Side-chain requirements of a minibinder for a bacterial CULT domain

A surface that mixes aromatic rings, charged side chains and exposed backbone poses a chemical problem: a binder must cover the rings while replacing the hydrogen bonds that polar groups lose as water leaves. The target here, a CULT domain-containing protein from a Gammaproteobacteria bacterium, presents such a surface, built mainly from strands and loops, to a helical minibinder of 69 residues. All structures are modelled, and each effect rests on a computed assessment of the interface, not a measurement.

Target sequence: MSTANIETVTDLEEFVELTPTRPRKLVVCLQCRHHLADADDALFVDGLHEFELTNPHGIVHKFRCFRDALGCAIEGRPTAADTWFPGHTWRLASCGNCRTHLGWFFESEKSFYGLLTIKTTVTSLDEYTGST

Starting binder: NNNMTEEEMREMMKEIVDERYEEIKEDYPELVEKIFEIAKEVLKKMVEEEEEPDEEEFREMFKQRLYKP

Folding the sequences together gives this model.
Amino acid sequence: MSTANIETVTDLEEFVELTPTRPRKLVVCLQCRHHLADADDALFVDGLHEFELTNPHGIVHKFRCFRDALGCAIEGRPTAADTWFPGHTWRLASCGNCRTHLGWFFESEKSFYGLLTIKTTVTSLDEYTGST
Amino acid sequence: NNNMTEEEMREMMKEIVDERYEEIKEDYPELVEKIFEIAKEVLKKMVEEEEEPDEEEFREMFKQRLYKP
């Protein structure tokens, strides 16, 4: 879509899907494509949206931060042990549909999710629903 | 399952690690045996605290130990 006048674009959109709107982007489970989060819920924590951090076993985790990930199930009891984010407890976050490990729920006054980049993918709303 | 065989433990850990097992095996080959050692340590701790450890409790403790931040 060009940068044409918005009113003009709106008039043409009603006729056909010739002028796609900016598709809403969804974060989905790579394994089962369950809707996990909206891209618009992306969050900056300590100035970063993406983190690449190593856990005590030497596993490197690359994840993106979200203020909400309603498609996730939160597992276990909260603990501050080994947390990457001081002041936050954490619990494992899994896919609410297929239960694969997706990352963590970090809980504090300002809680957030960290979702693993290798376990998730981004898709447009149109592709997710099969709309043309 | 105080007396799980090594083979049974490896199969359980593969199930718990899910599709990430092949990724870990390829990218972090030394970690495969460490994952198995983590599973043995979790089971040993559970037996020390309980006489008959529950499989679901083991799965939760193992996942939490393996994927802790």

Each design carries a few swaps in the binder and is compared with the reference, the best design so far, which is initially the starting binder.

1. K34E/P69I ranks worse than the reference. Binder loop residue K34 rests against target H57, and the terminal P69 lies on target W84 and W90. The variant has no reliable placement, so its contacts are unknown. Proline's compact ring may suit the tryptophans better than branched isoleucine, but the charge reversal could also contribute.

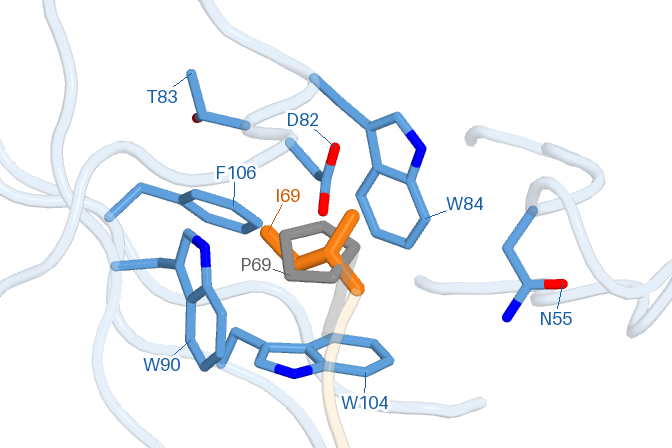
P69I near target W84, W90 and W104, with the old side chain gray, the new one orange and target residues blue. These views use one predicted model apiece and draw its polar contacts as dashes; some don't hold up in repeat predictions, and the text doesn't count them.

2. With L31R/P69W, predicted affinity falls sharply. The loop leucine that covers target I59 becomes charged, and the proline against W84 and W90 becomes a much larger ring system. No dependable pose emerges; charge on a nonpolar patch and crowding at the terminus are both plausible causes.

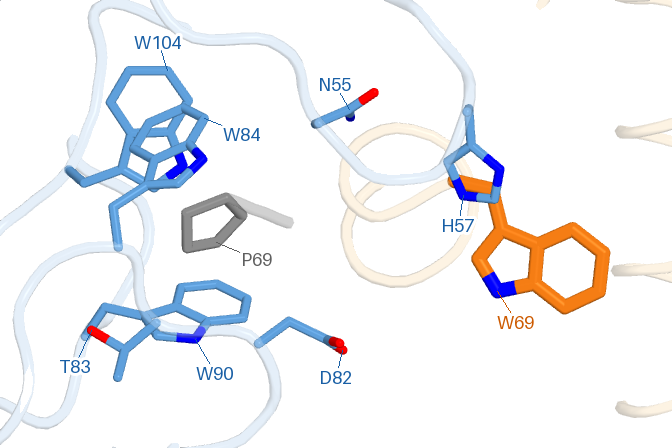
P69W overlaid on the reference pose, near target W84, W90 and W104.

3. R20V/K34E/P69I underperforms in silico. It repeats the first pair of swaps and also shortens R20, in helix 1, which lies against target I118 and K119. The pose is again uncertain, so valine evidently does not rescue the pair.

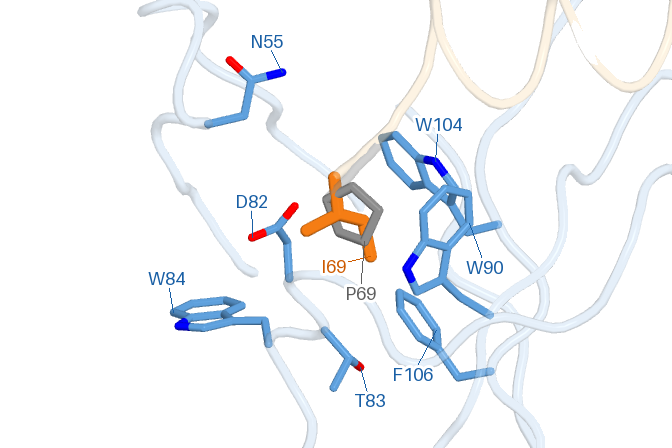
P69I beside target W84, W90 and F106.

4. E19V/E60D leaves computed binding about level, and the reference stays. In helix 1, valine gives up the salt bridge to target K119 and touches target Q31 instead. In helix 3, aspartate loses a marginal contact with target G76. That salt bridge appears dispensable, although rearranged contacts elsewhere may compensate.

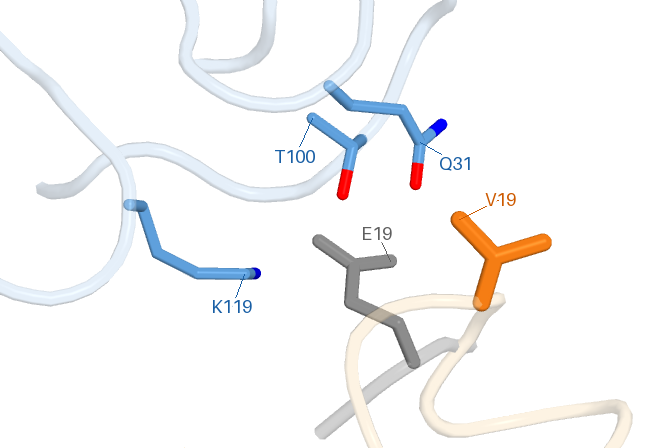
E19V with target Q31, T100 and K119.

5. R20K/Y67K ranks far worse. Binder Y67, in helix 3, lies against target H61 and H101 while its backbone hydrogen-bonds to W104. The variant cannot be placed with confidence. Removing that ring is the more drastic chemical change, since position 20 stays positive, but the swaps are not separated.

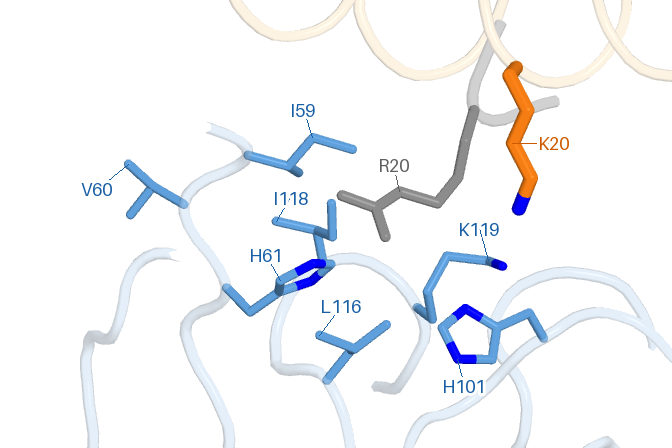
R20K overlaid on the reference pose, near target I118 and K119.

6. Computed binding goes down with L66I/P69E. Binder L66 covers target I59 and bonds through its backbone to N55. Isoleucine branches closer to that backbone, while glutamate brings charge to the tryptophans beside position 69. Either might interfere, and no trustworthy pose is available to distinguish them.

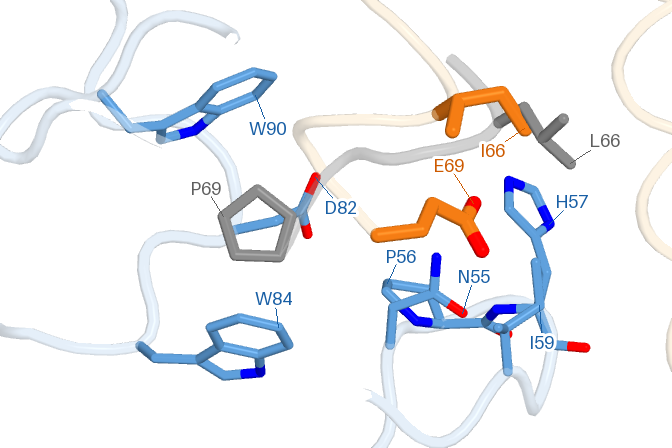
L66I and P69E overlaid on the reference pose, near target N55, I59, W84 and W90.

7. A39G/K68T outperforms the reference in silico and replaces it. Position 39, in helix 2, makes no lasting target contact with either residue. In the terminal loop, threonine keeps the backbone bond to target N55 and the contact with P56, but lacks lysine's D82 salt bridge and W90 contact. The binder shifts, and its V17 and D18 reach target K119. A shorter side chain may permit better seating, though the glycine could share the credit.

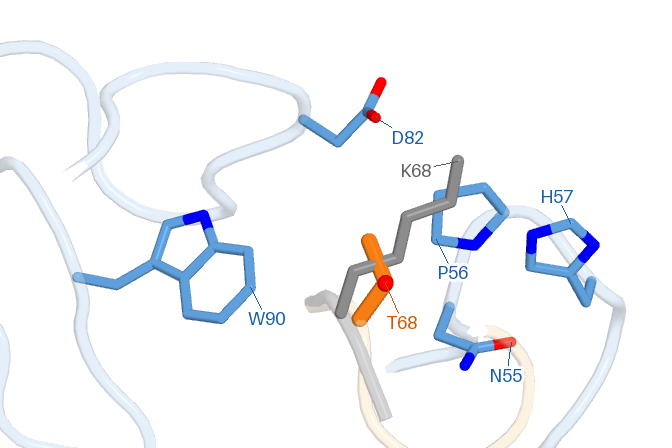
K68T among target N55, P56, D82 and W90.

8. L31F/R65Y ranks worse. Phenylalanine still covers target I59, and tyrosine, in helix 3, still lies against H57, but the backbone bond from position 65 moves from target N55 to H57. The binder shifts and helix 1 loses contacts with target K119 and Q31, perhaps to accommodate the rings.

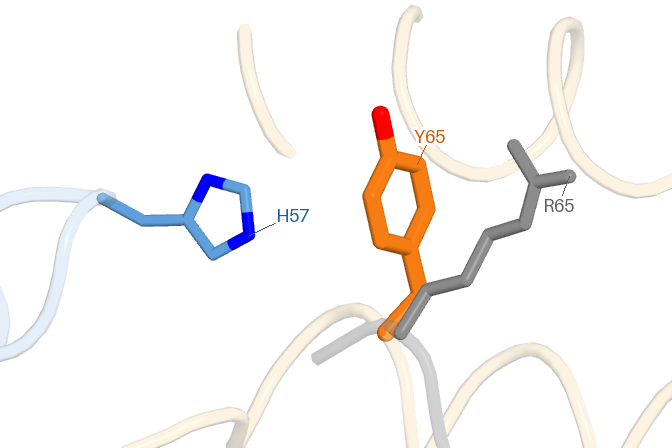
R65Y beside target H57, with the old binder overlaid on the new pose.

9. Predicted affinity falls with E19Q/R65K. Glutamine leaves target Q31, losing a backbone hydrogen bond, and settles against I118. Lysine stays on target H57 but lacks the backbone bond to N55. Retaining positive charge at 65 is thus not enough in this pairing.

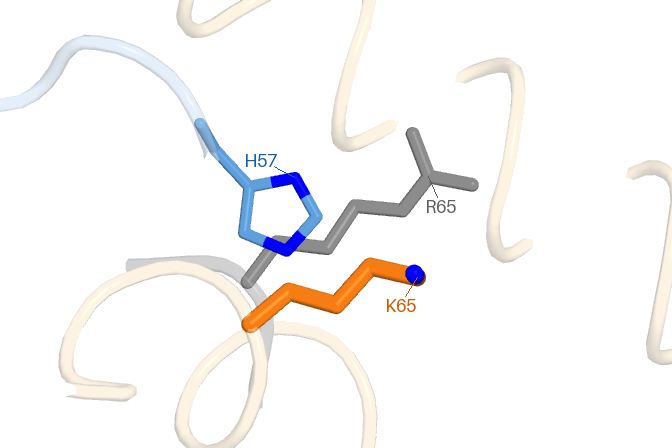
R65K next to target H57.

10. For R20L/R65I, computed binding goes down. Isoleucine preserves both the backbone bond to target N55 and the H57 contact. Leucine loses arginine's contact with target L30 and cannot reproduce its hydrogen bond to the I118 backbone. Neighbouring helix 1 contacts also disappear, suggesting that part of the cost arises there.

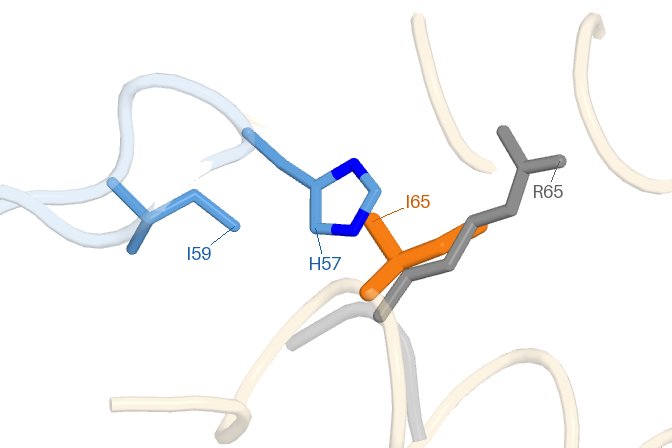
R65I near target H57 and I59.

11. R65L/Y67N underperforms by a wide margin in silico. The swaps remove the arginine beside target H57 and the ring against H61 and H101, and the binder finds no convincing position. Asparagine is probably too small to replace tyrosine's surface, although leucine may add to the loss.

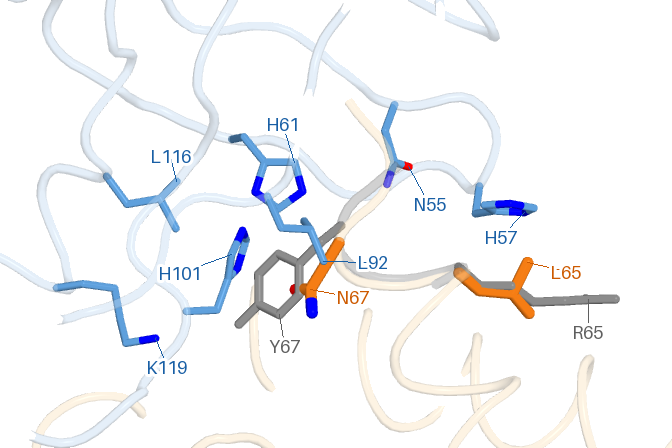
R65L and Y67N near target N55, H57, H61 and H101.

12. D18E/K34L ranks worse. The longer acid in helix 1 no longer touches target K119, while leucine keeps lysine's contact with I59 but loses G58. The pose shifts and other helix 1 contacts lapse, so the cost cannot be assigned to leucine alone.

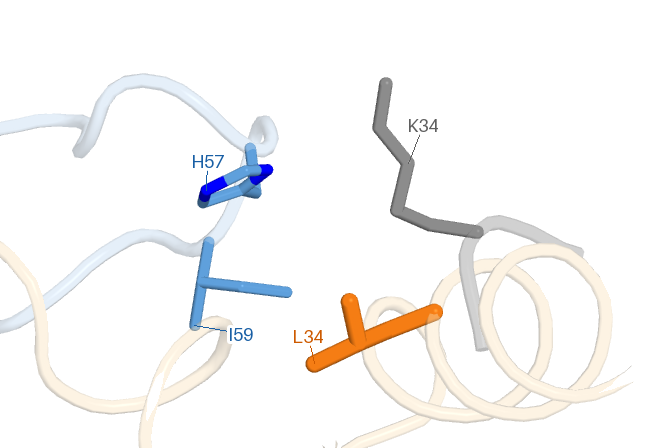
K34L near target H57 and I59, with the old binder overlaid on the new pose.

13. With K34I/M61L, predicted affinity rises, and this design becomes the reference. Position 34 moves from target G58 and I59 onto H57, whose ring offers isoleucine a face to pack against. In helix 3, leucine just grazes target R77, where methionine had no regular contact. As the binder shifts, its D27 pairs with target K119, Y28 meets H61 and E30 meets I59. This new seating may outweigh the contacts lost earlier in helix 1, but neither swap is tested alone.

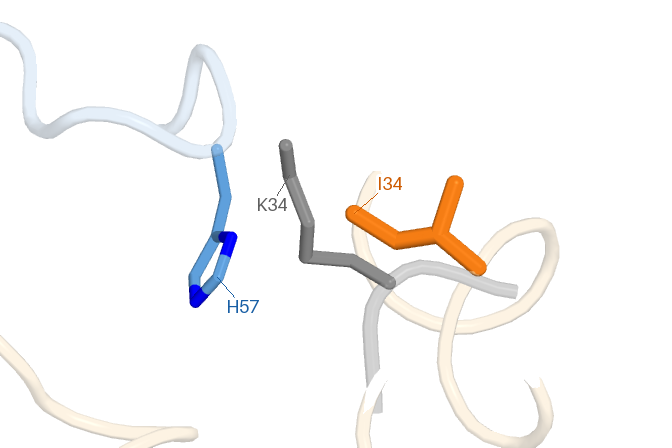
K34I beside target H57, with the old binder overlaid on the new pose.

14. D27R/Y67F underperforms in silico. Arginine in helix 1 removes the salt bridge to target K119, plausibly because both are now positive. Phenylalanine retains the H101 contact and backbone bond to W104, exchanging target L92 for H61. The pose shifts; charge reversal is the more evident liability, though the missing hydroxyl may matter.

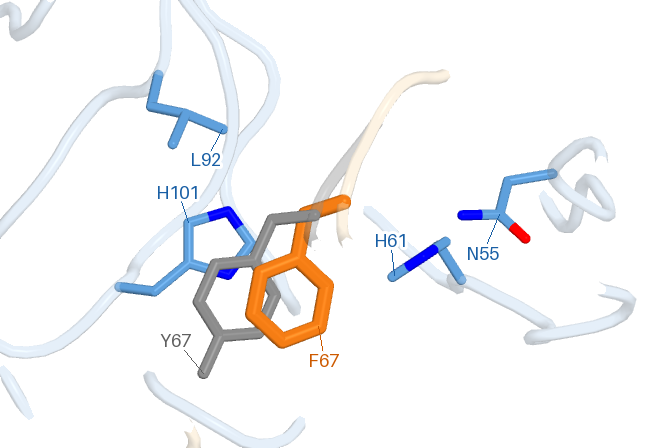
Y67F among target H61, L92 and H101.

15. I16V/I24V/D54T ranks better and is carried forward. None of these positions, two in helix 1 and one in a loop, holds a target contact before or after. Elsewhere, binder D27 now packs against target K119 and binder K63 hydrogen-bonds to target S94. Altered packing within the binder is possible, but local contacts do not explain the gain.

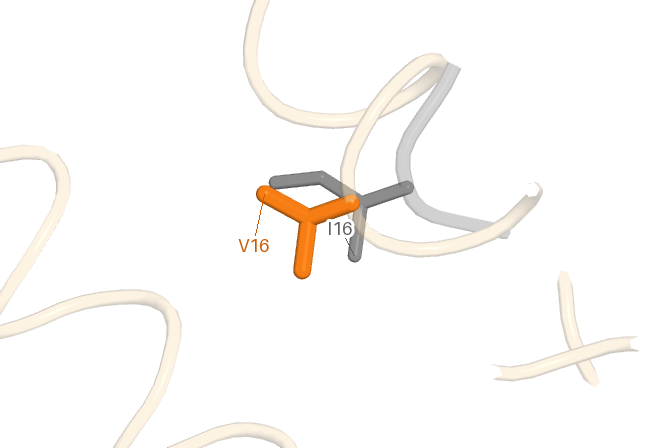
I16V, with no target residue close enough to be drawn.

16. Computed binding drops steeply with R65M/P69E. In the reference, R65 forms a salt bridge with target D82, and P69 sits among W84, W90, W104 and F106. Methionine cannot form that ion pair, and glutamate would be poorly solvated among the rings. Both explanations remain inferences, since the variant's pose is unreliable.

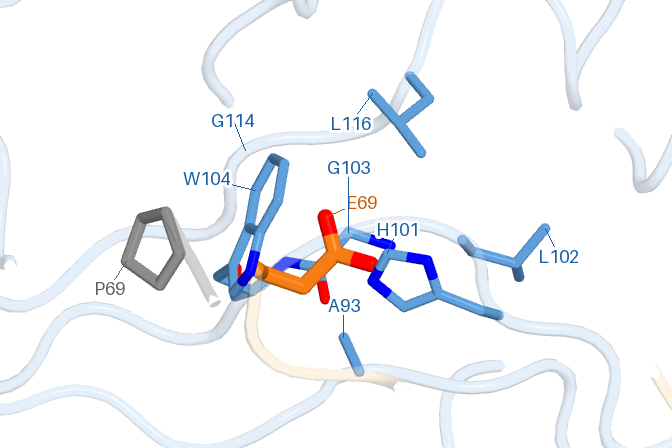
P69E overlaid on the reference pose, near target H101, W104 and L116.

17. D27L/Y67D ranks far worse. Leucine loses all contact with target K119. Aspartate keeps the backbone bond to W104 and the contact with H101, even adding a hydrogen bond to that histidine. Yet the binder shifts and its E23 releases target T100. The new bond apparently cannot offset losing both a ring and a salt bridge.

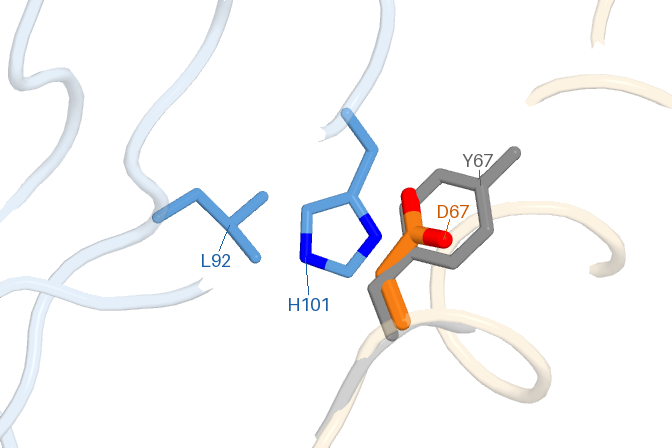
D67, from the Y67D swap, near target L92 and H101.

18. E23D/L66N brings a large fall in predicted affinity. E23, in helix 1, hydrogen-bonds to target T100, and aspartate may be too short to do so. L66 only brushes target H57, though a polar replacement could disturb the binder's own packing. With no credible pose, the cause remains open.

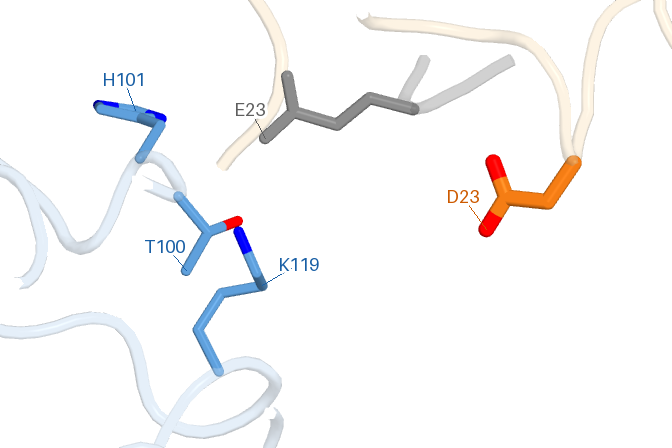
E23D overlaid on the reference pose, near target T100, H101 and K119.

19. I34S/R65T underperforms heavily in silico. Serine loses the contact with target H57, while threonine keeps the backbone bond to H57 but lacks the D82 salt bridge. The binder shifts and helix 1 loses its links to target T100 and K119, suggesting that these larger side chains help set its orientation.

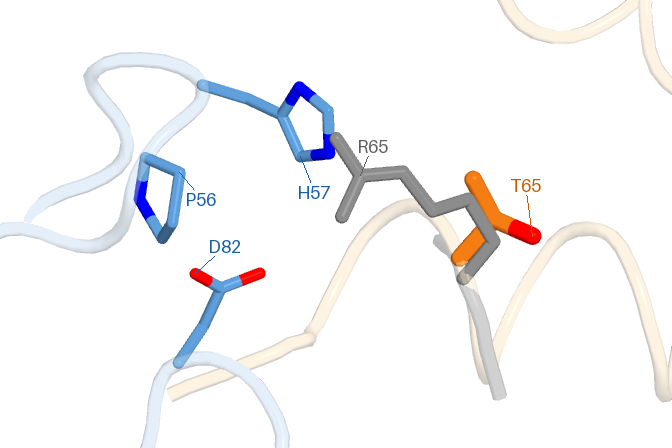
R65T near target P56, H57 and D82.

The best design overall is design 15, which carries I16V/I24V/K34I/A39G/D54T/M61L/K68T. It ranks far better than the starting binder, and its interface is predicted with confidence.

Final binder: NNNMTEEEMREMMKEVVDERYEEVKEDYPELVEIIFEIGKEVLKKMVEEEEEPTEEEFRELFKQRLYTP

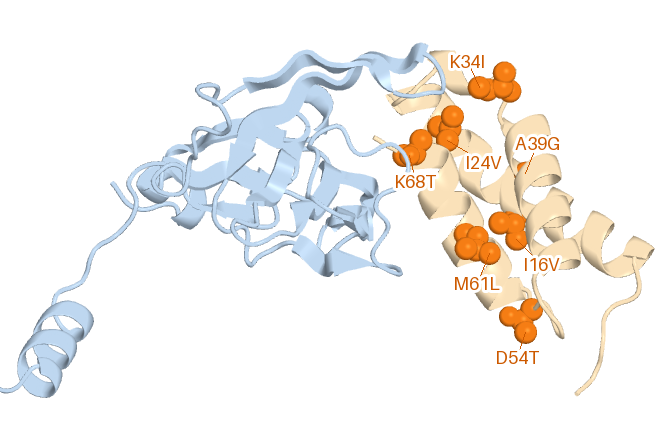
The final complex, with the target pale blue, the binder pale orange and side chains that differ from the start as orange spheres.

The predictions favor a binder anchored by the end of helix 3 and its short tail. P69 fits among target W84, W90, W104 and F106, and T68 hydrogen-bonds to N55 and D82. An aromatic residue at 67, tyrosine in the best design, lies against target H101. R65 pairs with target D82, K63 pairs with E75, and Q64 meets R77 and W90, although positions 63 and 64 are never varied.

Beside this anchor, the models favor binder Y28, L31, I34 and I38 covering the patch of target H57, I59 and H61. Helix 1 supplies acids of suitable reach, E23 for target T100 and D27 for target K119. The predictions disfavor designs that replace P69 or R65, put small or charged residues at 67, remove the acid at 27, or make 31 or 34 more polar. Because these swaps always occur in combination, each preference remains an inference about modelled binding.